Side-chain recognition between a nanobody and a Tieghemiomyces parasiticus exonuclease domain-containing protein

Target, the exonuclease domain-containing protein from Tieghemiomyces parasiticus: MADMSAALQCSPGDIAKLQEARELYVQPCRVFVSFDIEAYERHQHLLTEIGWSVFDTRLTTLENTHYIIQENSHLRNGRYVPDNRHRFDFGTSQYASLAQALDEFRALLARYPRAVLVGHGVASDFKYLRRQNFHFRDDFMTVDTQQLYRAFANVRNGTGLAKVLTALSIRHGNLHNAGNDARYTLQAMLAMVTRPWVPPTLS

Starting nanobody, numbered sequentially along its chain: EVQLVESGGGLVQAGGSLRLFCAASGFTSSDDGFAWLRQAPGKRREWVALIDGGGYKYYADSVKDRFTISRDNAKNTVSLQMNSLKPEDTAIYFCAREKDYILDLWGQGTQVTVSS

Predicted complex (target, then binder):
């Protein structure tokens, strides 16, 4: 039997999403906004950090933001999740109330009404925000790098951000910091939309 | 100044061939990736081919086996050999530099027209 390569493990929907993201990336005047939410490991409705990273396709650098949520800053992770809130590698962390941090995020999205939202396992981030009565407009396009990686690597299951970054040869550290994770999620998307890729049905 | 300049476009009959060139100036390009993209009238821009810094190549399905991307580091150029051209290959072709996964430098484009 000829080796038809690895059996298709990802879904046709995963393949379509990676193809769509690759096409979106090369259109003029696109803005990608990656974001990440960290919560207190023992009570996950208590948000401890919000971070985002912005890539305007007309620019050469990523703009990175990290908020430590003031009212929950005394809550410390470390038993189940590393506590890297003070190790933001792409700028200076800011302290703000949750309301102020969310207002800044709303202001960002209002500035970029055609932004593409990016996240890793993004349904979890939507759930965190929905519990805070934060709702995105229905017309934002979204990219989930966990889904993109299923197509890119032909895997069935979700892959954690650290493993994705390693597989893409992206140097990284201090994960579980919302600013760092948002930045690295955006770098993972950029790698998957620009690197050579053969859709699994042809390999 | 840092720029990419495409050349080699023109009018060609279906079934013919063209070779596009992308000249990089103002920077050393040996570690960068380069891409060819195209945009037909009324269509969205699309990938055509990519060569990364390590020499790995990617082609869109619609051009696979007909187009070949190559680089010449000594001349600081990238080329696209286009064979068996079809009317649907008619487009403006752009060269872009890929650096750290960002297409951060684009040429102005060169027109390719394939008549039936």
């Amino acid at each position: 039997m000829a080796d038809m390569s690895a059996a298709l493990q990802c879904s046709p929907g995963d393949i379509a999403k990676l193809q769509e993201a690759r096409e979106l990336y090369v259109q003029p005047c696109r803005v990608f906004v990656s974001f990440d939410i960290e919560a207190y490991e023992r009570h996950q409705h208590l948000l401890t950090e919000i971070g985002w990273s912005v890539f305007d396709t007309r620019l050469t650098t990523l703009e990175n933001t990290h908020y430590i949520i003031q009212e929950n800053s005394h809550l410390r992770n470390g038993r189940y999740v590393p506590d890297n809130r003070h190790r933001f590698d792409f700028g200076t962390s800011q302290y703000a109330s949750l309301a102020q941090a969310l207002d800044e995020f709303r202001a960002l999205l209002a500035r970029y009404p055609r932004a593409v939202l990016v996240g890793h396992g993004v349904a979890s981030d939507f759930k965190y925000l929905r519990r805070q009565n934060f709702h995105f407009r229905d017309d934002f396009m979204t990219v989930d790098t966990q889904q993109l990686y299923r197509a890119f690597a032909n895997v069935r299951n979700g892959t954690g951000l650290a493993k994705v970054l390693t597989a893409l040869s992206i140097r990284h550290g201090n994960l579980h910091n919302a600013g760092n994770d948002a930045r690295y999620t955006l770098q993972a998307m950029l790698a998957m939309v620009t690197r050579p890729w053969v859709p699994p049905t042809l390999s | 100044e840092v720029q990419l300049v495409e050349s080699g476009g023109g009018l060609v009959q279906a079934g013919g061939s063209l070779r596009l060139f992308c000249a990089a100036s103002g920077f050393t390009s040996s570690d960068d990736g380069f891409a060819w993209l195209r945009q037909a009238p009324g269509k969205r821009r699309e990938w055509v081919a990519l060569i990364d810094g390590g020499g790995y190549k990617y082609y869109a399905d619609s051009v696979k086996d007909r187009f070949t991307i190559s680089r010449d580091n000594a001349k600081n150029t990238v080329s696209l050999q286009m064979n068996s051209l079809k009317p649907e290959d008619t487009a403006i072709y752009f060269c872009a530099r890929e650096k750290d996964y960002i297409l951060d430098l684009w040429g102005q484009g060169t027109q390719v027209t394939v008549s039936s």

All structures and binding effects described here are predicted by computation; none is measured in a laboratory.

1. Asp52Glu/Tyr101Leu makes the nanobody far less likely to bind, by the model. In the parent sequence, Asp52 of CDR2 only grazes the target's Pro196. Tyr101 of CDR3 does much more: it packs against target Leu190, Ala191 and Arg195, and hydrogen-bonds to Arg195 and, through the backbone, to Tyr25. The variant has no reliably placed complex. Losing the tyrosine's ring and hydroxyl is the likelier cause, although the paired changes cannot be separated.

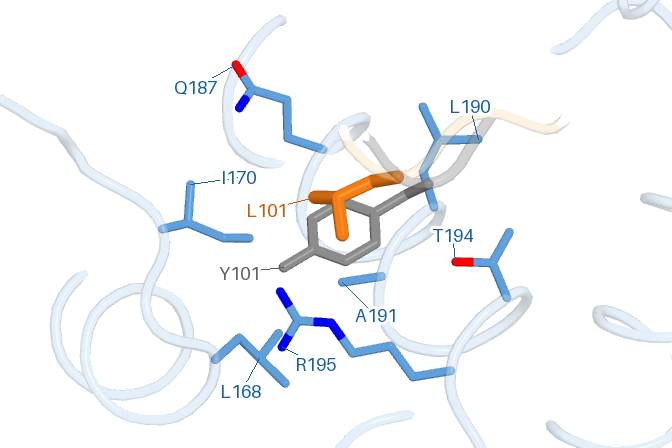
Tyr101Leu near target Leu190, Ala191 and Arg195, with the old side chain in gray, the new one in orange and target residues in blue. Here and below, any dashes link polar atoms that lie close in one sampled model; the description keeps to bonds found in a majority of the models.

2. With Ile102Trp, the design scores far below the parent sequence. Ile102, in CDR3, rests against Phe55 on a target strand and Thr60 in a target loop. With tryptophan there, the model finds no convincing way to dock the nanobody. A site that suits a compact, branched hydrocarbon may have no room for a rigid double ring.

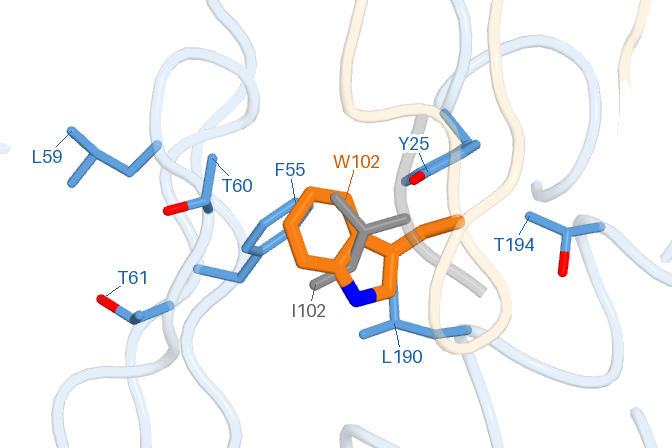
Ile102Trp laid onto the parent's pose, beside target Tyr25, Phe55 and Thr60.

3. Leu50Phe/Tyr56Ile, both in CDR2, is expected to give a stronger binder. Leu50 lies against the target's Arg195 and Pro196, whereas Phe50 touches Pro196 alone. Tyr56 brushes the same proline, and Ile56 makes no lasting contact. An aromatic face can pair well with a proline ring, but the contacts do not explain the gain or assign it to either change. Both are carried forward into the new parent sequence.

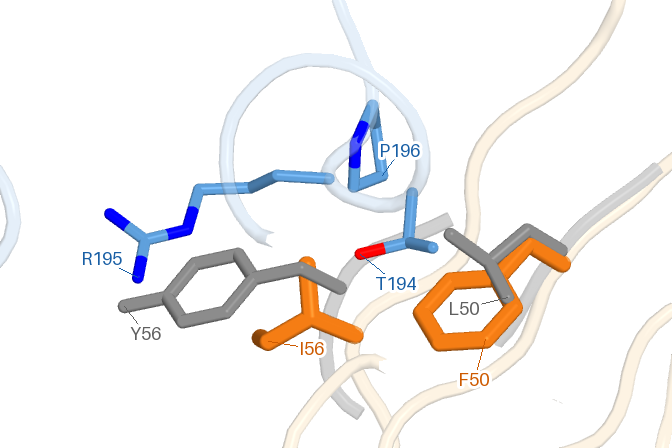
Leu50Phe/Tyr56Ile beside target Thr194, Arg195 and Pro196.

4. Phe50Trp/Tyr58Met underperforms the parent sequence by a wide margin in silico. The nanobody's Phe50 and Tyr58, both in CDR2, pack on target Pro196, and no dependable binding pose remains once they are replaced. Tryptophan may crowd position 50, or flexible methionine may be a poor substitute for the flat ring at 58.

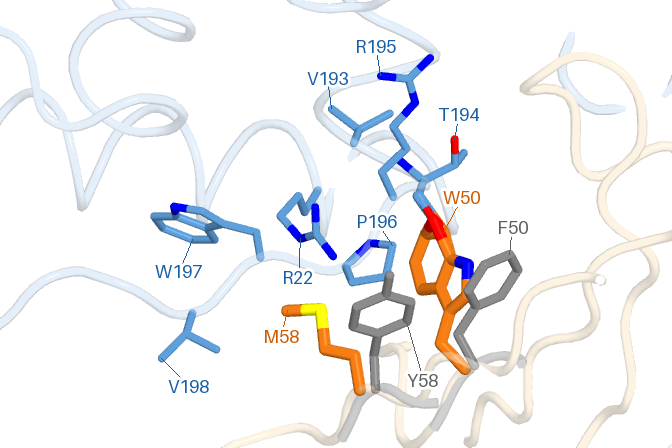
Phe50Trp/Tyr58Met near target Arg195, Pro196 and Trp197.

5. The pair Tyr58Phe/Ile102Leu scores well below the parent sequence. Tyr58, which lies against target Pro196, loses only its hydroxyl, and Ile102, which meets target Phe55, has only its branch point moved. Even so, the model cannot place the variant with confidence. Changes that look conservative can be costly, though this round does not reveal which is responsible.

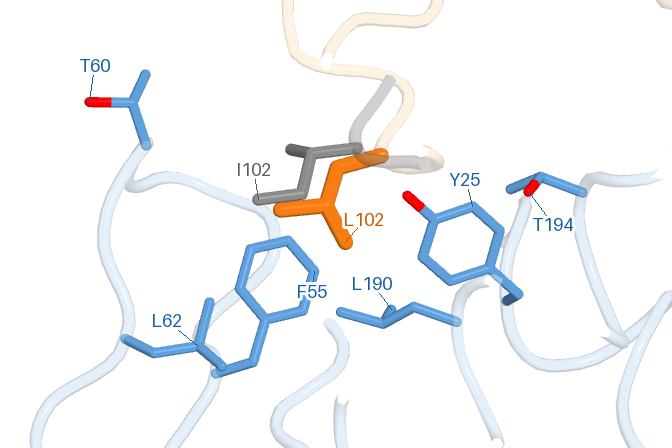
Ile102Leu laid onto the parent's pose, near target Phe55, Thr60 and Leu62.

6. Tyr58Lys/Leu103Gly is expected to be a much weaker binder. Besides the contact of Tyr58 with target Pro196, the parent relies on Leu103 of CDR3, which packs on target Tyr25 and shares a backbone hydrogen bond with it. No well-defined complex emerges for the variant. Lysine brings a charge to a nonpolar contact, while glycine removes a side chain and may loosen the loop; either could account for the loss.

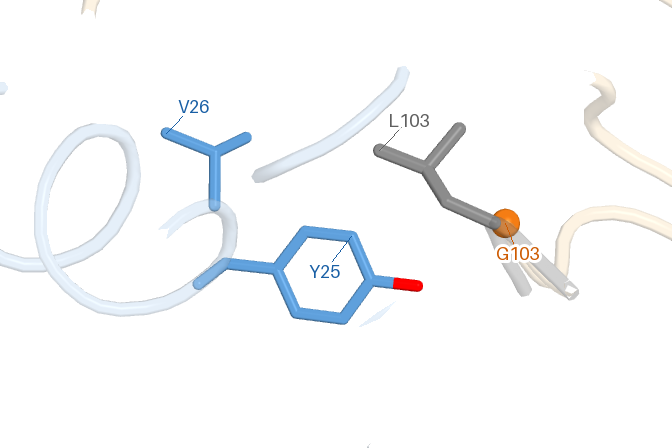
Leu103Gly laid onto the parent's pose, next to target Tyr25 and Val26.

7. Tyr58Ile on its own is much less likely to bind, by the model. Ile58 keeps the tyrosine's contact with target Pro196 and even reaches Trp197, so lost contacts do not explain the result. The inference is that nonpolar character is insufficient here, and that a flat aromatic surface fits this target loop better than a branched chain does.

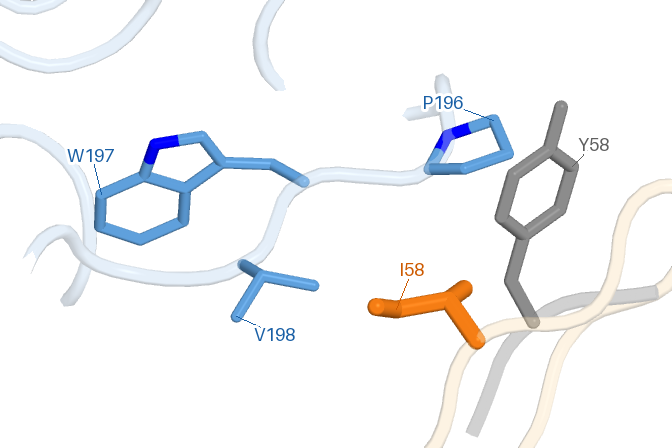
Tyr58Ile beside target Pro196, Trp197 and Val198.

8. In silico, Tyr101Lys greatly underperforms the parent sequence. The parent's Tyr101 covers Leu190, Ala191 and Thr194 on a target helix, packs against the adjoining Arg195, and hydrogen-bonds to both Arg195 and Tyr25. With lysine, the docking becomes uncertain. A slender chain probably covers this patch poorly, and its positive charge would sit near that of the arginine.

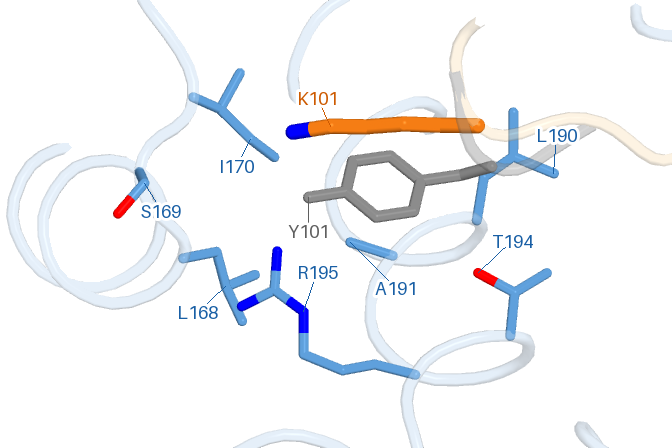
Tyr101Lys laid onto the parent's pose, among target Leu190, Ala191, Thr194 and Arg195.

9. Phe50Arg also scores far below the parent sequence. The ring that packs on target Pro196 gives way to a long, charged side chain, and the model settles on no credible pose. Burying a charge is costly, and the target's Arg22 and Arg195 are nearby, so position 50 appears to need a nonpolar residue.

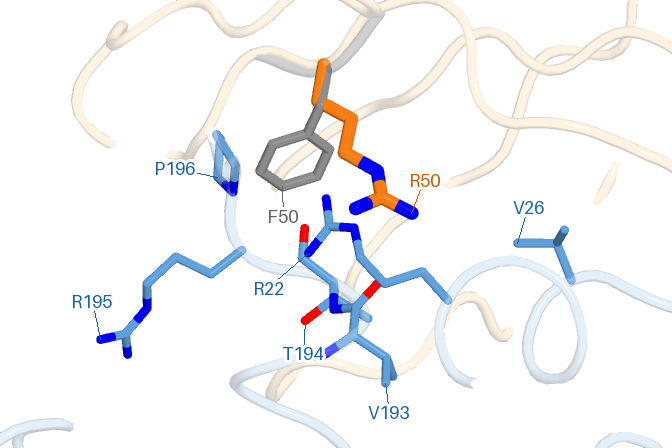
Phe50Arg laid onto the parent's pose, near target Arg22, Arg195 and Pro196.

10. Thr28Ile/Ile56Gln scores about level with the parent sequence, which is retained. Neither position 28 in CDR1 nor position 56 in CDR2 holds a steady contact with the target, before or after. Elsewhere, the nanobody's framework Arg44 stops packing against target Glu23, at no evident cost. The indifference is consistent with side chains lying outside the core of the interface.

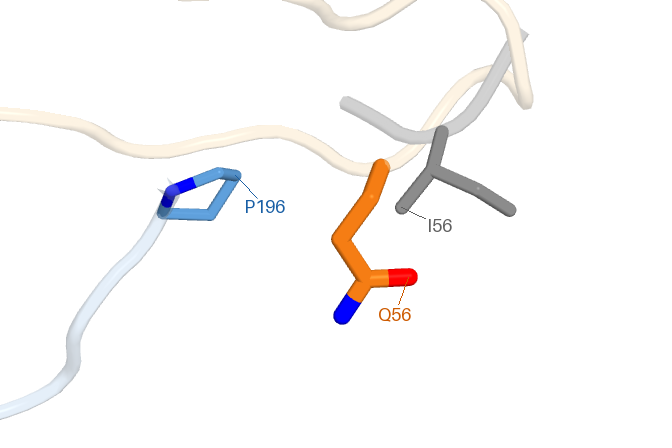
Ile56Gln shown with target Pro196.

11. By the model, Tyr58Phe/Tyr101Thr is far less likely to bind, and its position on the target is unresolved. Phenylalanine preserves the ring that meets target Pro196. Threonine, however, is probably too short to span target Leu190, Ala191, Thr194 and Arg195 as Tyr101 does, even though it has a hydroxyl. Suspicion falls mainly on position 101, but the pairing prevents a firm assignment.

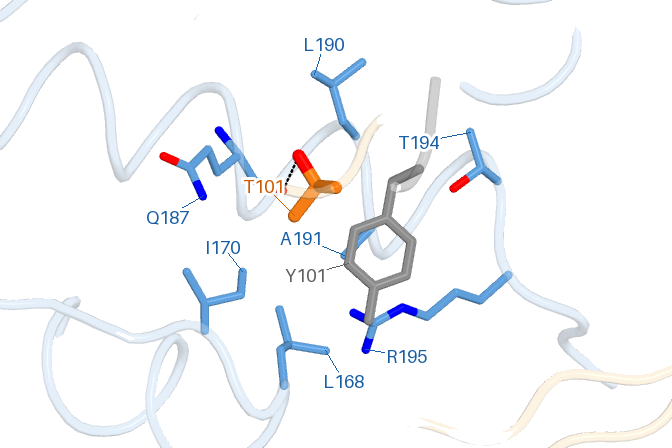
Tyr101Thr near target Leu190, Ala191, Thr194 and Arg195.

12. Tyr58Trp outperforms the parent sequence in silico and is carried forward. Like the tyrosine, Trp58 packs on target Pro196, and it adds a hydrogen bond to the backbone of target Trp197. The indole offers a broad aromatic face together with an NH donor, and either feature may underlie the gain. The packing of the nanobody's Arg44 on target Glu23 disappears, again suggesting that it is dispensable.

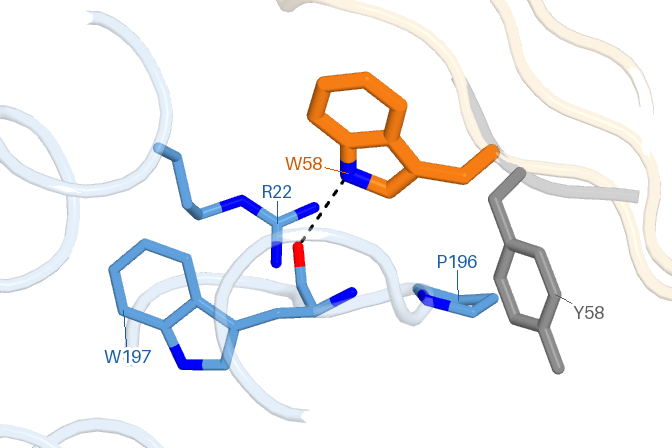
Tyr58Trp with target Arg22, Pro196 and Trp197.

13. Phe50Leu/Glu98Ile is expected to be a stronger binder and becomes the parent sequence. The restored Leu50 packs on target Arg195 as well as Pro196. In CDR3, Glu98 has no steady contact, while Ile98 lightly touches target Thr194. The nanobody's Asp52 now packs on Pro196, and the backbone hydrogen bond of Tyr101 moves from target Tyr25 to Thr194. These shifts suggest a slight reseating, perhaps helped by removing a charge at the edge of the interface, but neither change can be credited alone.

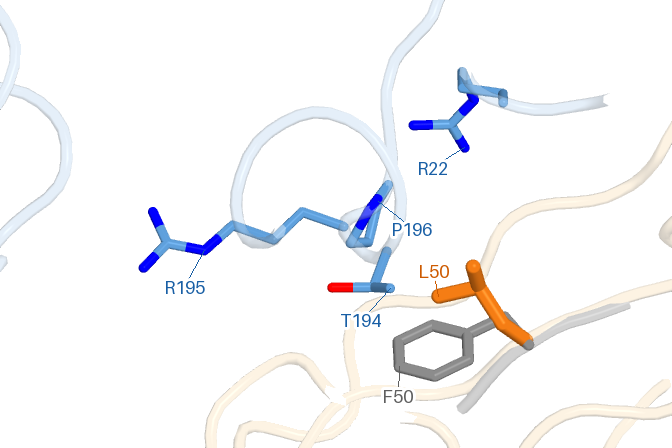
Phe50Leu near target Thr194, Arg195 and Pro196.

14. Ile98Val/Tyr101Arg scores below the parent sequence. Val98 packs on target Thr194, and Arg101 retains the contacts with target Leu190 and Ala191 and the backbone bond to Thr194, while also reaching Ile170. However, the tyrosine's packing and hydrogen bond with target Arg195 are replaced by a close approach of like charges. That exchange plausibly outweighs the added packing, although an effect of the valine cannot be excluded.

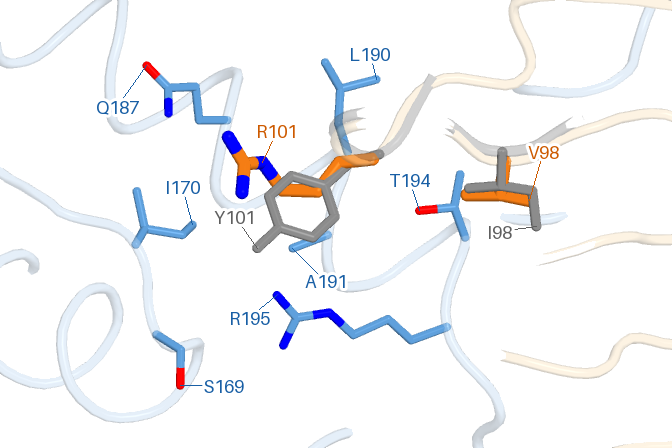
Ile98Val/Tyr101Arg among target Ile170, Leu190, Ala191, Thr194 and Arg195.

15. Tyr101Ile is expected to be a far weaker binder than the parent sequence. Ile101 packs on target Gln187, Leu190 and Ala191 and keeps the backbone bond to Thr194, but loses all contact with Arg195. In the framework, Arg45 loses its hydrogen bond to the backbone of target Val26, and Arg44 comes close to the like-charged target Arg30. Since isoleucine adds no charge, repulsion at 101 cannot be the whole story: the tyrosine's own hold on Arg195 seems important, perhaps also for orienting the nanobody.

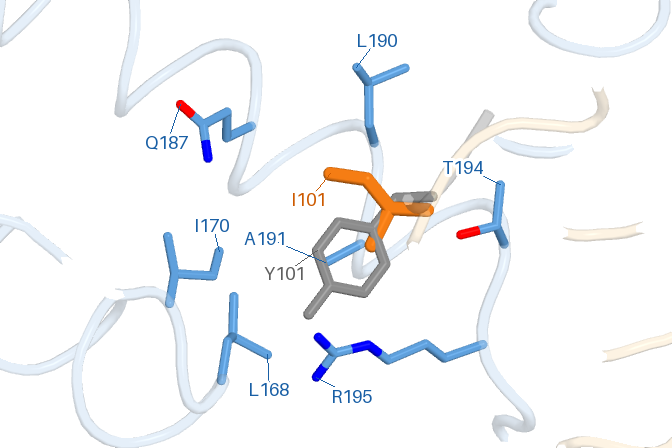
Tyr101Ile beside target Gln187, Leu190, Ala191 and Arg195.

16. Leu103Ile performs about as well as the parent sequence in silico and is not adopted. Ile103 preserves both the packing and the backbone hydrogen bond with target Tyr25, and the nanobody's Ile98 now rests against target Thr194. Position 103 appears to accept either branching pattern in a nonpolar side chain of this size.

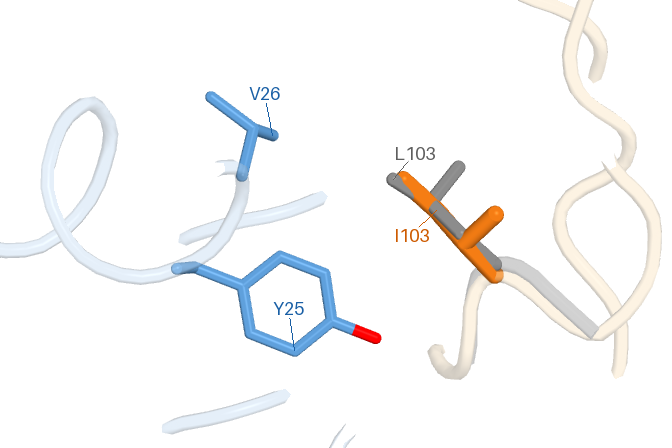
Leu103Ile next to target Tyr25 and Val26.

17. Trp58Phe is about as likely to bind as the parent sequence, by the model, and Trp58 stays. Both rings pack on target Pro196 and Trp197, but phenylalanine cannot hydrogen-bond to the Trp197 backbone. In this setting the aromatic packing seems to matter more than that bond. The result also casts suspicion on the changes that accompany Phe58 in rounds 5 and 11, though those rounds have a different parent.

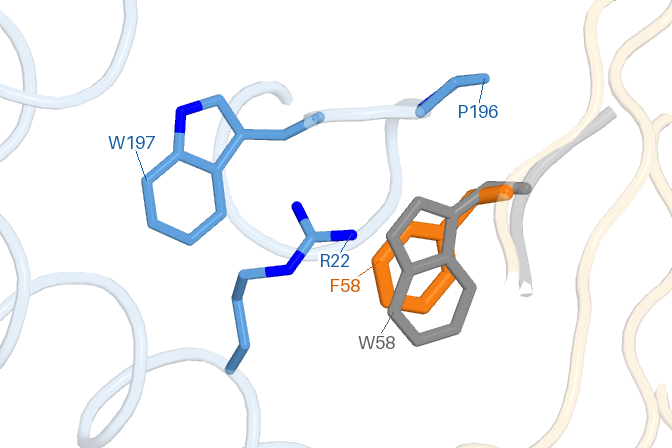
Trp58Phe with target Arg22, Pro196 and Trp197.

The best design overall comes from round 13 and differs from the start by Tyr56Ile/Tyr58Trp/Glu98Ile, with position 50 back at leucine. It scores far above the starting nanobody, and its interface is predicted with confidence.

Its sequence is: EVQLVESGGGLVQAGGSLRLFCAASGFTSSDDGFAWLRQAPGKRREWVALIDGGGIKWYADSVKDRFTISRDNAKNTVSLQMNSLKPEDTAIYFCARIKDYILDLWGQGTQVTVSS

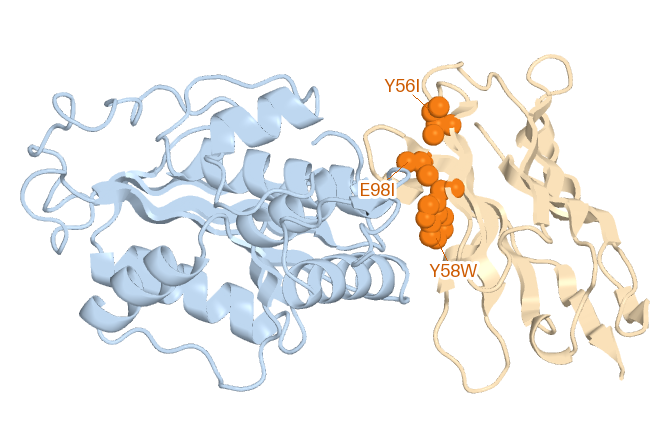
The whole final complex, with the target in pale blue, the nanobody in pale orange and the side chains that differ from the start as orange spheres.

The predictions favor a binder that grips the target from Leu190 to Trp197. At nanobody position 101 they favor tyrosine, which covers target Leu190 and Ala191 and both packs against and hydrogen-bonds to Arg195; no replacement tried matches it. At 58 they favor an aromatic ring against target Pro196 and Trp197, with tryptophan ahead of tyrosine and phenylalanine comparable to tryptophan in the final setting. Position 50 suits leucine or phenylalanine, and Asp52 and Ile56 complete the packing around Pro196. Isoleucine at 98 belongs to a favorable pair of changes, but its own contribution is unresolved.

On the neighboring surface, the predictions favor isoleucine at 102 against target Phe55 and leucine or isoleucine at 103 against target Tyr25, with Asp104 resting on target Thr60. The framework also takes part, although no round varies it: Leu37 packs on target Val26, Arg44 on Gln27, and Trp47 on Arg22, Val26 and Thr194, while Arg45 and Trp47 form hydrogen bonds along the target's Arg22 to Gln27 stretch.

The model disfavors positive charge at 50 or 101, near the target's Arg195, as well as an aliphatic residue in place of the ring at 58 or 101 and the bulk of tryptophan at 102.